A tryptophan on a loop lies among phenylalanines and glutamates at the binding site of this target, a relaxase/mobilization nuclease-like protein from Dyadobacter. Its partner here is an 88-residue minibinder. Every structure and every effect on binding described below comes from computation, with nothing measured in a laboratory.

Target sequence: MIGKATLGSYAKGLIEYCYYDKHVSAKMRQRLDEQDVRGELVYIQNLGIKMHADGKLDLNYLINQFNSNHMQNTNLKKFMWHQSFSFAPGEKPGNETIAEISNEFAKEFGFEQNQMLVFKHEDSANLHFHIVANRIDFNGKNTSKHFHNWVFRRS

Starting binder: DYPKSPDEFDKKVIKLVFKGSIAEIRKLIKEGKLKEAEKKAEALLEVADKLKEYYKGKDPGFVERYLNGQKAVVEKLLKEVKEKLKKQ

Predicted complex (target, then binder):
């Protein structure tokens, strides 16, 4: 299992990256209803959710909520925390395990009361999931802790 | 209760992965999905062995207190699955 963290300033780009096919960044500028959905939403925290008529996530509804909290503390430019976890080939924890890991992540890194999304990707030999968290809570406070690139090594 | 290092969080994640994966294997056995249960158990044994190798020089107590026991549980599940497959 390998874990990696990245900070960013662009909620739309990160959320679209986690939901749609990452191999076609030029295609990500095309109409979103024409793109293949890649990410399965397996955990959501402190966010409203809406679906389009075709059953796809309304990503703008999610993006606007992240940006709304960011507007309360625009001095923190890199308000998006992206945490990924990759598993070994053949290692496929279920959605409940991913949700438990995501909850422990929120406790460890200061996101218990913050907006958070978790997308699962199963499009290759390696299962991986992406945690998308707002570093800013509903009161405009940066609650995030301990930023660094943590990498769990397989021997 | 107040982990301040990556190593403590890593071990929490490892514990959650074993707990969840063993529960999934037991569920698959109960549902009669024995070939799926076998594949998951074999993959989890490989994970256990790689983690034991990684931690033997870094935290041998974690190997002794946790990883050895989890490997033994998975080995028993795999034996049960293989015996049930012979009867089909």
């Amino acid at each position: 299992m390998i874990g990696k963290a990245t900070l960013g300033s662009y909620a739309k780009g990160l959320i679209e990256y986690c939901y749609y096919d990452k191999h076609v960044s030029a295609k990500m500028r095309q109409r979103l209803d024409e793109q293949d959905v890649r990410g399965e939403l397996v955990y959501i925290q402190n966010l409203g959710i809406k679906m389009h008529a075709d059953g796809k996530l309304d990503l703008n509804y999610l993006i606007n909520q992240f940006n709304s909290n960011h507007m309360q503390n625009t001095n923190l430019k890199k308000f998006m925390w992206h945490q990924s976890f990759s598993f070994a080939p053949g290692e496929k924890p279920g959605n409940e395990t991913i949700a438990e890991i995501s909850n422990e992540f929120a406790k460890e890194f200061g996101f218990e009361q913050n907006q958070m999304l978790v997308f699962k990707h199963e499009d290759s030999a390696n299962l991986h999931f992406h945690i998308v968290a707002n570093r800013i809570d509903f009161n405009g406070k940066n609650t995030s802790k301990h930023f660094h690139n943590w990498v769990f090594r397989r021997s | 209760d107040y982990p301040k290092s990556p190593d403590e969080f890593d071990k929490k994640v490892i514990k959650l992965v074993f707990k969840g994966s063993i529960a999934e294997i037991r569920k698959l056995i109960k549902e009669g999905k024995l070939k799926e249960a076998e594949k998951k158990a074999e993959a989890l044994l490989e994970v256990a062995d790689k983690l034991k190798e990684y931690y033997k020089g870094k935290d041998p107590g974690f190997v002794e207190r946790y990883l050895n026991g989890q490997k033994a549980v998975v080995e028993k599940l795999l034996k049960e699955v293989k015996e049930k497959l012979k009867k089909q």

The binder's first helix lays Phe9, Val13, Leu16 and Lys19 along a target helix that carries Glu100, Ile101, Phe105 and Phe109. Its second helix meets the target's Gly90 to Lys92 loop. Each mutant is made from, and compared with, the best binder so far, called the parent.

The first mutant, with alanine in place of Leu16, ranks far worse than the starting design. This first-helix leucine rests against the target's Glu100 and Ile101, and with alanine no reliable binding arrangement emerges. A methyl group is probably too short to cover that surface.

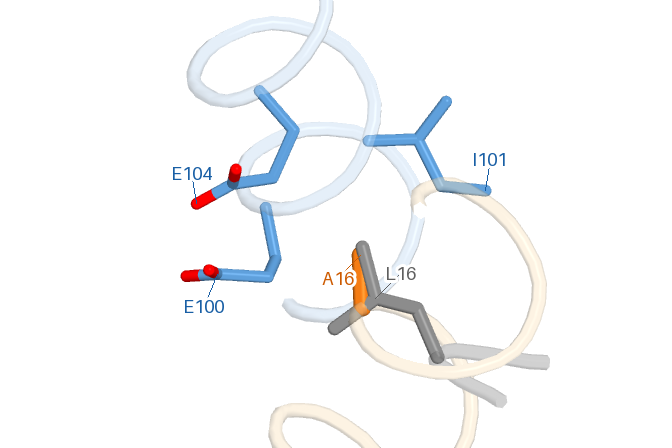
Alanine in place of Leu16, with the old side chain gray, the new one orange and the target's Glu100, Ile101 and Glu104 blue. Throughout, dashed lines are the polar contacts of just the one model drawn; a bond that most other predictions lack is treated as absent in the text.

Threonine in place of Lys19 is predicted to impair binding. The lysine, one turn beyond Leu16, forms a salt bridge with the target's Glu100. Threonine has neither the charge nor the reach for this, which may be why the mutant's placement is uncertain.

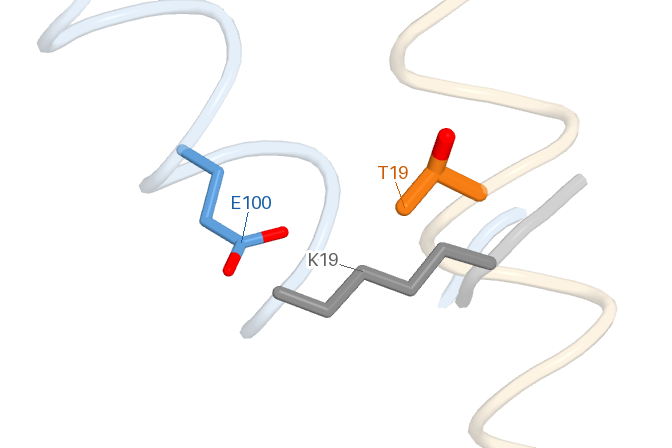
Threonine in place of Lys19, beside the target's Glu100.

With arginine in place of Phe9 and isoleucine in place of both Leu51 and Tyr54, the binder heavily underperforms in silico. Phe9 nestles among the target's Phe85, Phe105, Phe109 and Trp150, an unlikely home for a charge. On the second helix, Leu51 grazes the target's Ser155 and Tyr54 leans on its Arg153. The mutant has no dependable pose, and the three effects cannot be separated.

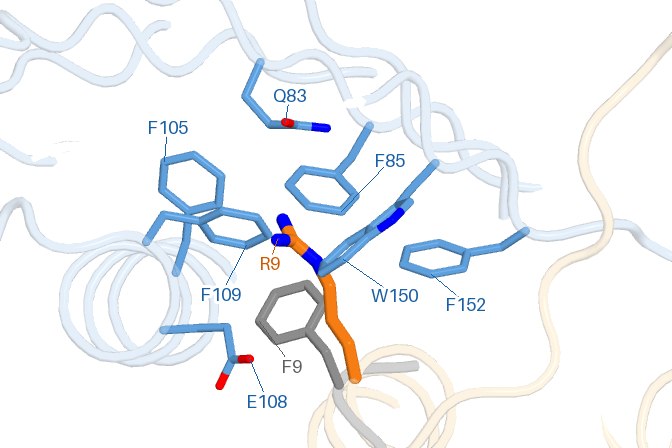
Arginine in place of Phe9, overlaid on the parent's pose among the target's Phe85, Phe105, Phe109 and Trp150.

Phenylalanine in place of Gly20 ranks lower than the parent. This first-helix glycine only brushes the target's Thr97, and the complex becomes uncertain once the ring is added. There may be too little room for it.

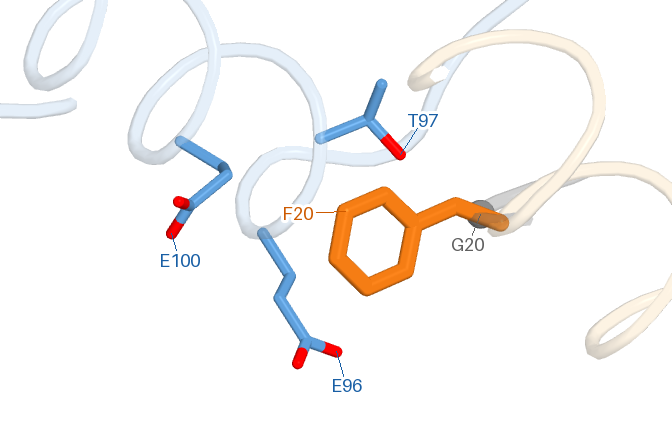
Phenylalanine in place of Gly20, near the target's Glu96, Thr97 and Glu100.

The next mutant has asparagine in place of Pro3 and isoleucine in place of both Glu24 and Ala43, and it ranks much worse. Pro3, in the opening loop, and Glu24, on the first helix, lightly touch the target's Glu108 and Gly94, respectively. Ala43, on the second helix, sits against the target's Gly90, where isoleucine could be too bulky, but there is no trustworthy pose to confirm this.

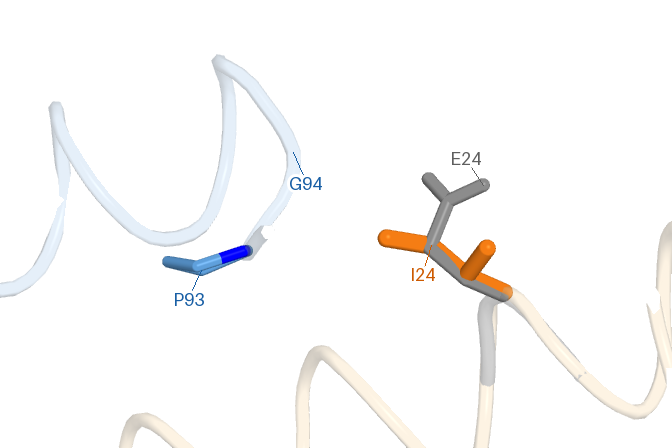
Isoleucine in place of Glu24, overlaid on the parent's pose by the target's Pro93 and Gly94.

Aspartate in place of Phe9 is predicted to impair binding severely, and it leaves the binder without a clear placement. This lone edit shows that the position matters in itself. It probably both empties the aromatic pocket and brings a negative charge near the target's Glu104 and Glu108, which the ring also touches.

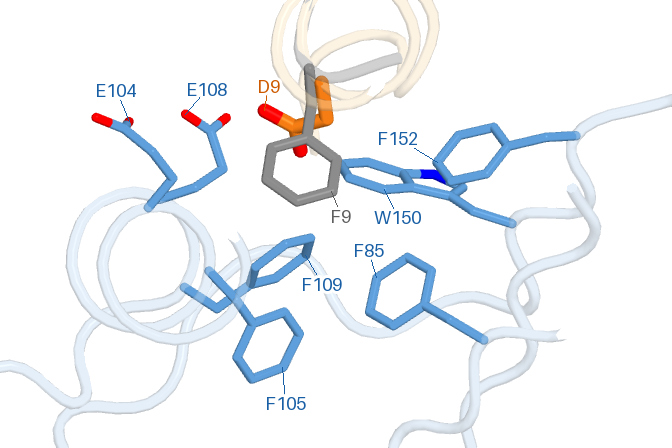
Aspartate in place of Phe9, overlaid on the parent's pose among the target's Glu104, Phe105, Glu108 and Phe109.

A mutant with serine in place of Pro3, isoleucine in place of Asp10 and leucine in place of Val13 outperforms the parent in silico. Leu13 keeps valine's contacts with the target's Met1 and Ile101 and also reaches its Phe85. Neither Ser3 nor Ile10 holds a steady contact, whereas Asp10 lay against the target's Phe152. Elsewhere, Lys12 and Val17 gain packing on the target's Glu104 and Glu91, while Phe9 parts from the target's Trp150. Fuller hydrophobic packing by Leu13 is a plausible cause, though it is not tested alone. This mutant becomes the parent.

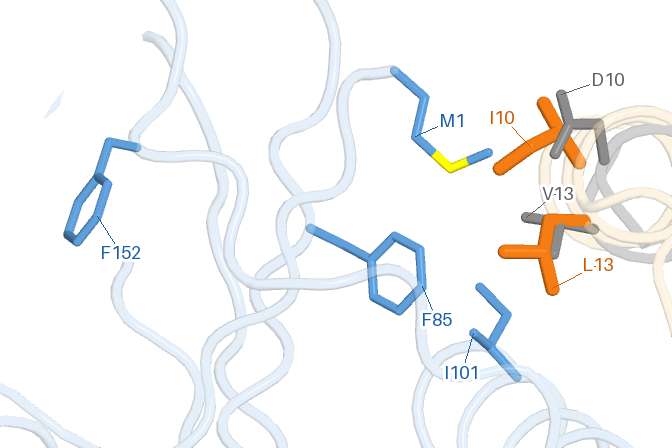
Leucine in place of Val13 and isoleucine in place of Asp10, with the target's Met1, Phe85, Ile101 and Phe152.

Tyrosine in place of Phe9, methionine in place of Glu24 and aspartate in place of Ala43 together rank far lower. In the parent, Phe9 lies against the target helix, Glu24 skims the target's Lys92 to Gly94, and Ala43 meets its Gly90. Burying a hydroxyl at position 9 or a charge at 43 could be costly, but the mutant's pose is too doubtful to tell.

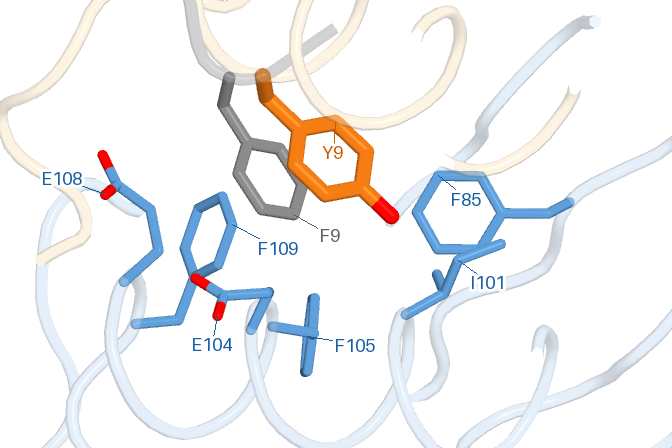
Tyrosine in place of Phe9, overlaid on the parent's pose near the target's Phe85, Phe105 and Phe109.

Combining glutamine in place of Phe9, asparagine in place of Val17 and isoleucine in place of Val47 is predicted to impair binding greatly. Val17 covers the target's Phe87 and Glu91, while Val47, on the second helix, just reaches its Ala88 and Glu91. No convincing complex results, perhaps because two hydrophobic contacts on the first helix turn polar at once.

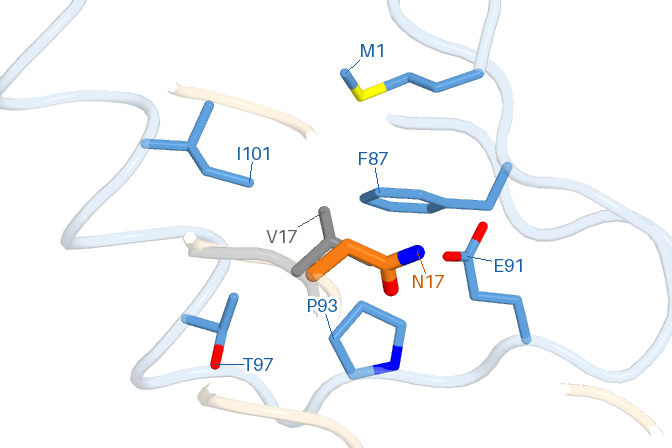
Asparagine in place of Val17, overlaid on the parent's pose near the target's Phe87, Glu91 and Ile101.

With leucine in place of Ser3, glycine in place of Ile14 and isoleucine in place of Val47, the mutant ranks worse. Leu3 gains packing against the target's Glu108, Phe109 and Trp150, and Ile47 settles on its Glu91, so the contacts do not explain the result. Position 14 has no steady contact before or after, but glycine there may destabilize the first helix.

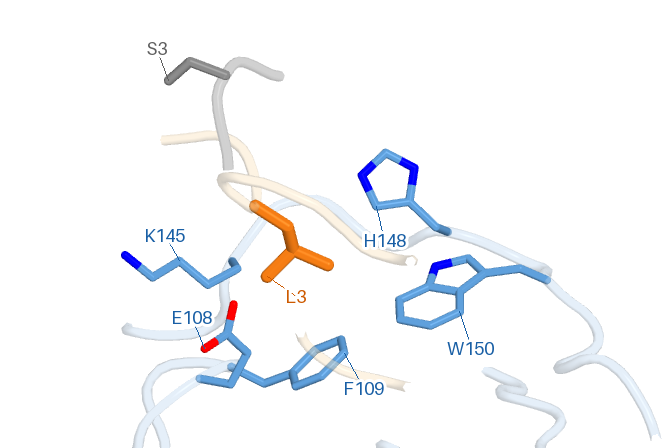
Leucine in place of Ser3 by the target's Glu108, Phe109 and Trp150, with the parent overlaid on the mutant's pose.

Valine in place of Lys40 is predicted to improve binding greatly. Both side chains lie against the target's Lys92 from the second helix, so valine probably preserves packing while removing repulsion between two positive charges. Farther away, Asp7 gains a salt bridge with the target's Arg154, and Ile10 and Ile14 pack against that same arginine. Val40 is carried forward in the new parent.

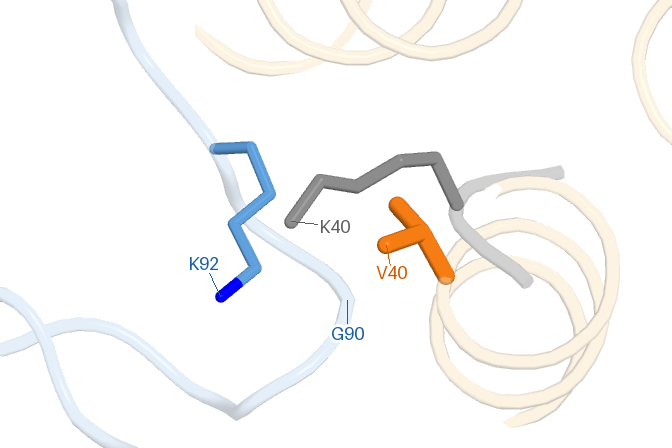
Valine in place of Lys40, beside the target's Gly90 and Lys92.

Lysine in place of Leu51 ranks about level with the parent and is not kept. Leucine presses on the target's Arg154, whereas lysine only grazes it and the target's Met1 and Ser155. Asp7, Ile10 and Ile14 lose their hold on the arginine too. That these losses cost so little cautions against crediting those contacts for the gain from Val40.

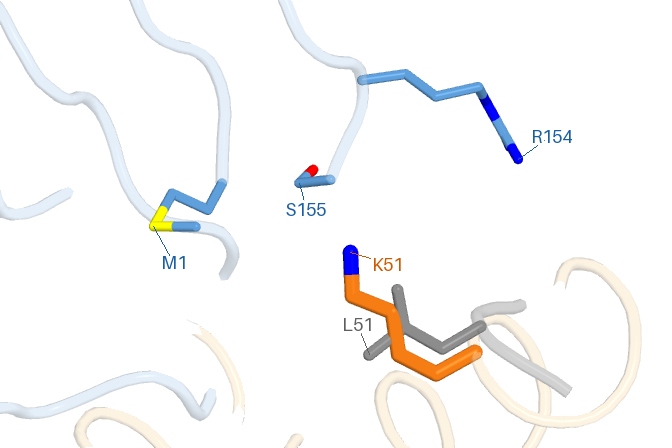
Lysine in place of Leu51, near the target's Met1, Arg154 and Ser155.

A mutant carrying asparagine in place of Lys19 and tyrosine in place of both Gly20 and Ser21 underperforms by a wide margin in silico. The edits remove the side chains that form a salt bridge to the target's Glu100 and a hydrogen bond to the backbone of its Lys92. The new pose is unreliable, but the outcome agrees with the earlier single edits at positions 19 and 20.

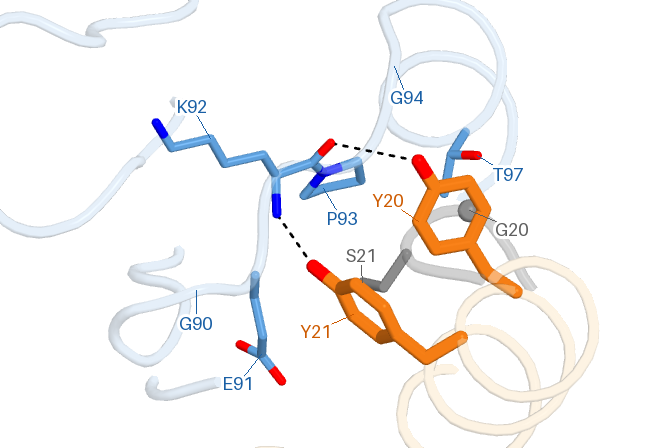
Tyrosines in place of Gly20 and Ser21, along the target's Gly90 to Gly94 and Thr97.

Valine in place of Phe9 ranks far lower. The ring spans the target's Glu104, Phe105, Glu108 and Phe109, and with valine the binder cannot be placed with confidence. Hydrophobic character alone seems insufficient here, and the size and flat shape of the ring probably count too.

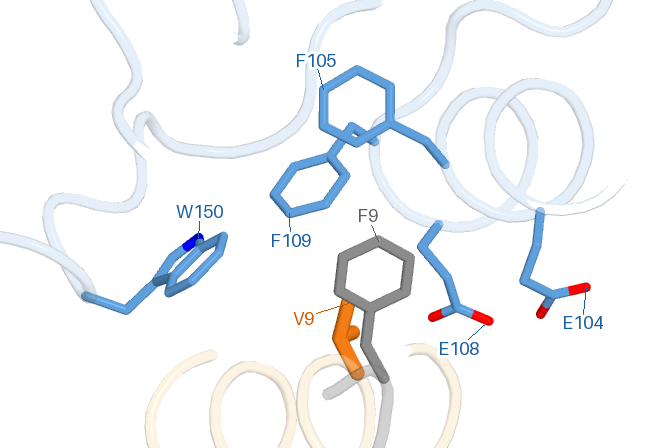
Valine in place of Phe9, among the target's Glu104, Phe105, Glu108, Phe109 and Trp150.

Isoleucine in place of Ala43, valine in place of Leu44 and arginine in place of Lys50 are together predicted to impair binding sharply. On the second helix, position 43 trades the target's Pro89 for its Gly90 and Glu91, position 44 lets go of that glycine, and position 50 stays on the target's Ser155. Asp7 and Ile14 lose the target's Arg154, and Val17 loses its contact with the target's Glu91. Added bulk at 43 may wedge the binder away from the loop.

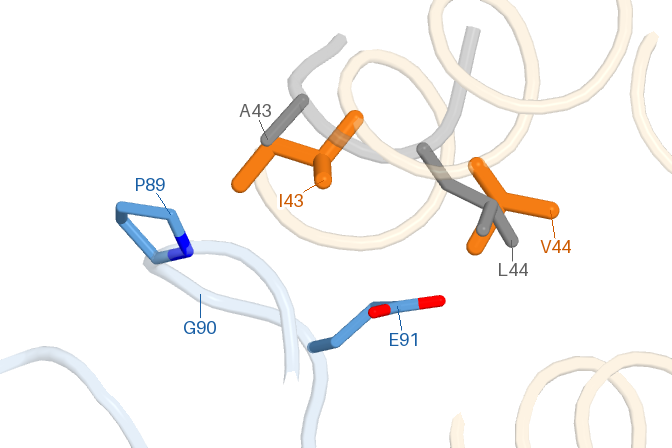
Isoleucine in place of Ala43 and valine in place of Leu44, by the target's Pro89, Gly90 and Glu91.

With tyrosine in place of Ile10, leucine in place of Ser21 and histidine in place of Ala43, the binder ranks much worse. Its pose shifts, and Tyr10 lacks isoleucine's contacts with the target's Phe152 and Arg154. Leu21 exchanges the hydrogen bond to the target's Lys92 for packing on its Glu91 and Pro93, while His43 hydrogen-bonds to that glutamate. Val17 moves from the target's Phe87 to its Met1, and Asp7 and Ile14 leave the arginine. The new contacts apparently cannot make up for those they displace.

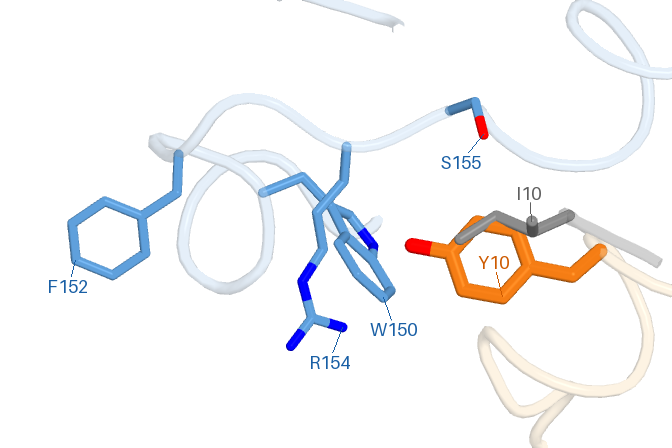
Tyrosine in place of Ile10, with the target's Trp150, Phe152, Arg154 and Ser155.

Serine in place of Lys12, histidine in place of Ser21 and serine in place of Ala43 give a mutant that strongly underperforms in silico. In the parent, these positions supply a salt bridge to the target's Glu104, a hydrogen bond to its Lys92 backbone and packing on its Pro89. Losing the two polar links is a reasonable explanation, though no secure pose supports it.

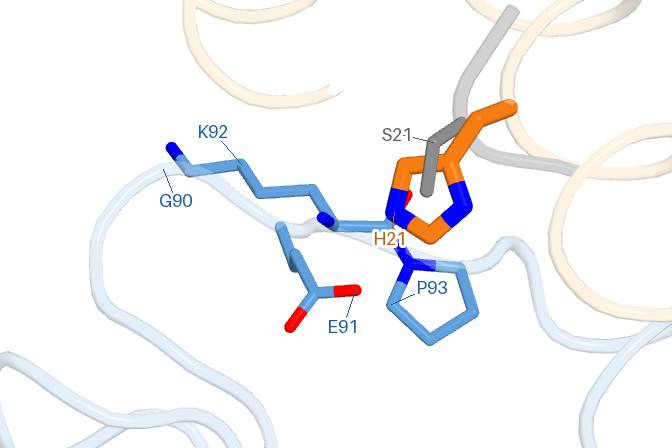
Histidine in place of Ser21, beside the target's Gly90 to Pro93.

A mutant with serine in place of Asp1, leucine in place of Ile14 and glycine in place of Ala43 ranks higher. Leu14 keeps the contact with the target's Arg154 and adds its Met1. Asp1 had no steady partner, but Ser1 brushes the target's Glu108, to which Ser3 now hydrogen-bonds through both backbone and side chain. Removing a negative charge may let the opening loop approach that glutamate. Gly43 gives up the target's Pro89 and only skims its Gly90. No single edit can take the credit, and all three are kept.

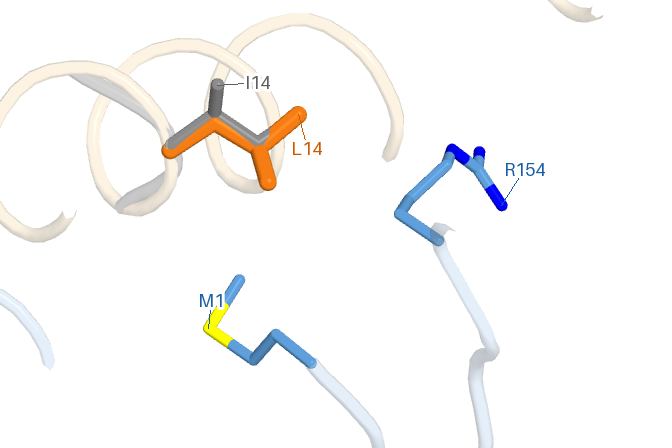
Leucine in place of Ile14, with the target's Met1 and Arg154.

This mutant is the best design overall, ranking far better than the start with a confidently predicted interface. It differs from the starting binder at Ser1, Ser3, Ile10, Leu13, Leu14, Val40 and Gly43.

Final binder: SYSKSPDEFIKKLLKLVFKGSIAEIRKLIKEGKLKEAEKVAEGLLEVADKLKEYYKGKDPGFVERYLNGQKAVVEKLLKEVKEKLKKQ

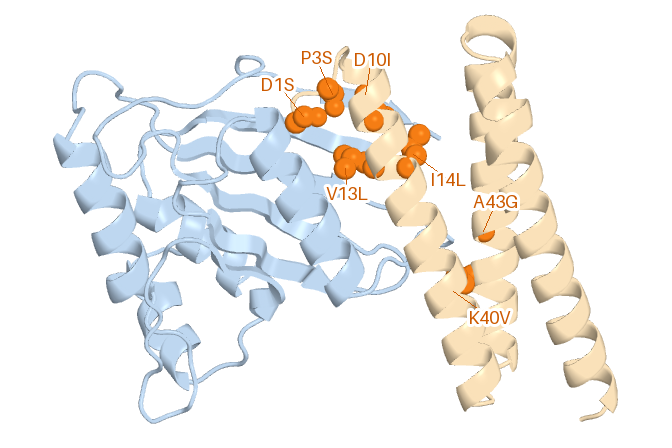
The final complex, with the target pale blue, the binder pale orange and side chains that differ from the start as orange spheres.

Against this target, the predictions favor a hydrophobic stripe on the binder's first helix. Its best-supported members are Phe9, against the target's Phe105, Phe109 and Trp150, and Leu16, against its Glu100 and Ile101. Leu13, Leu14 and Val17 extend the stripe over the target's Met1, Phe85 and Phe87, though their evidence comes only from combined edits.

Around that stripe, the predictions favor complementary polar groups: Lys19 for the target's Glu100 and, less certainly, Lys12 for its Glu104, Ser3 for its Glu108 and Ser21 for its Lys92 backbone. At binder position 40, which faces that lysine, neutral valine is strongly preferred to another lysine. Asp7, Ile10, Leu14, Leu51, Tyr54 and Tyr55 surround the target's Arg154, although some of these contacts appear dispensable.

The predictions argue against a small or charged side chain at binder position 9, a truncated one at 16, loss of the positive charge at 19 and a bulky ring at 20. More tentatively, they favor keeping positions 21 and 43 small, where the binder runs close to the target's loop.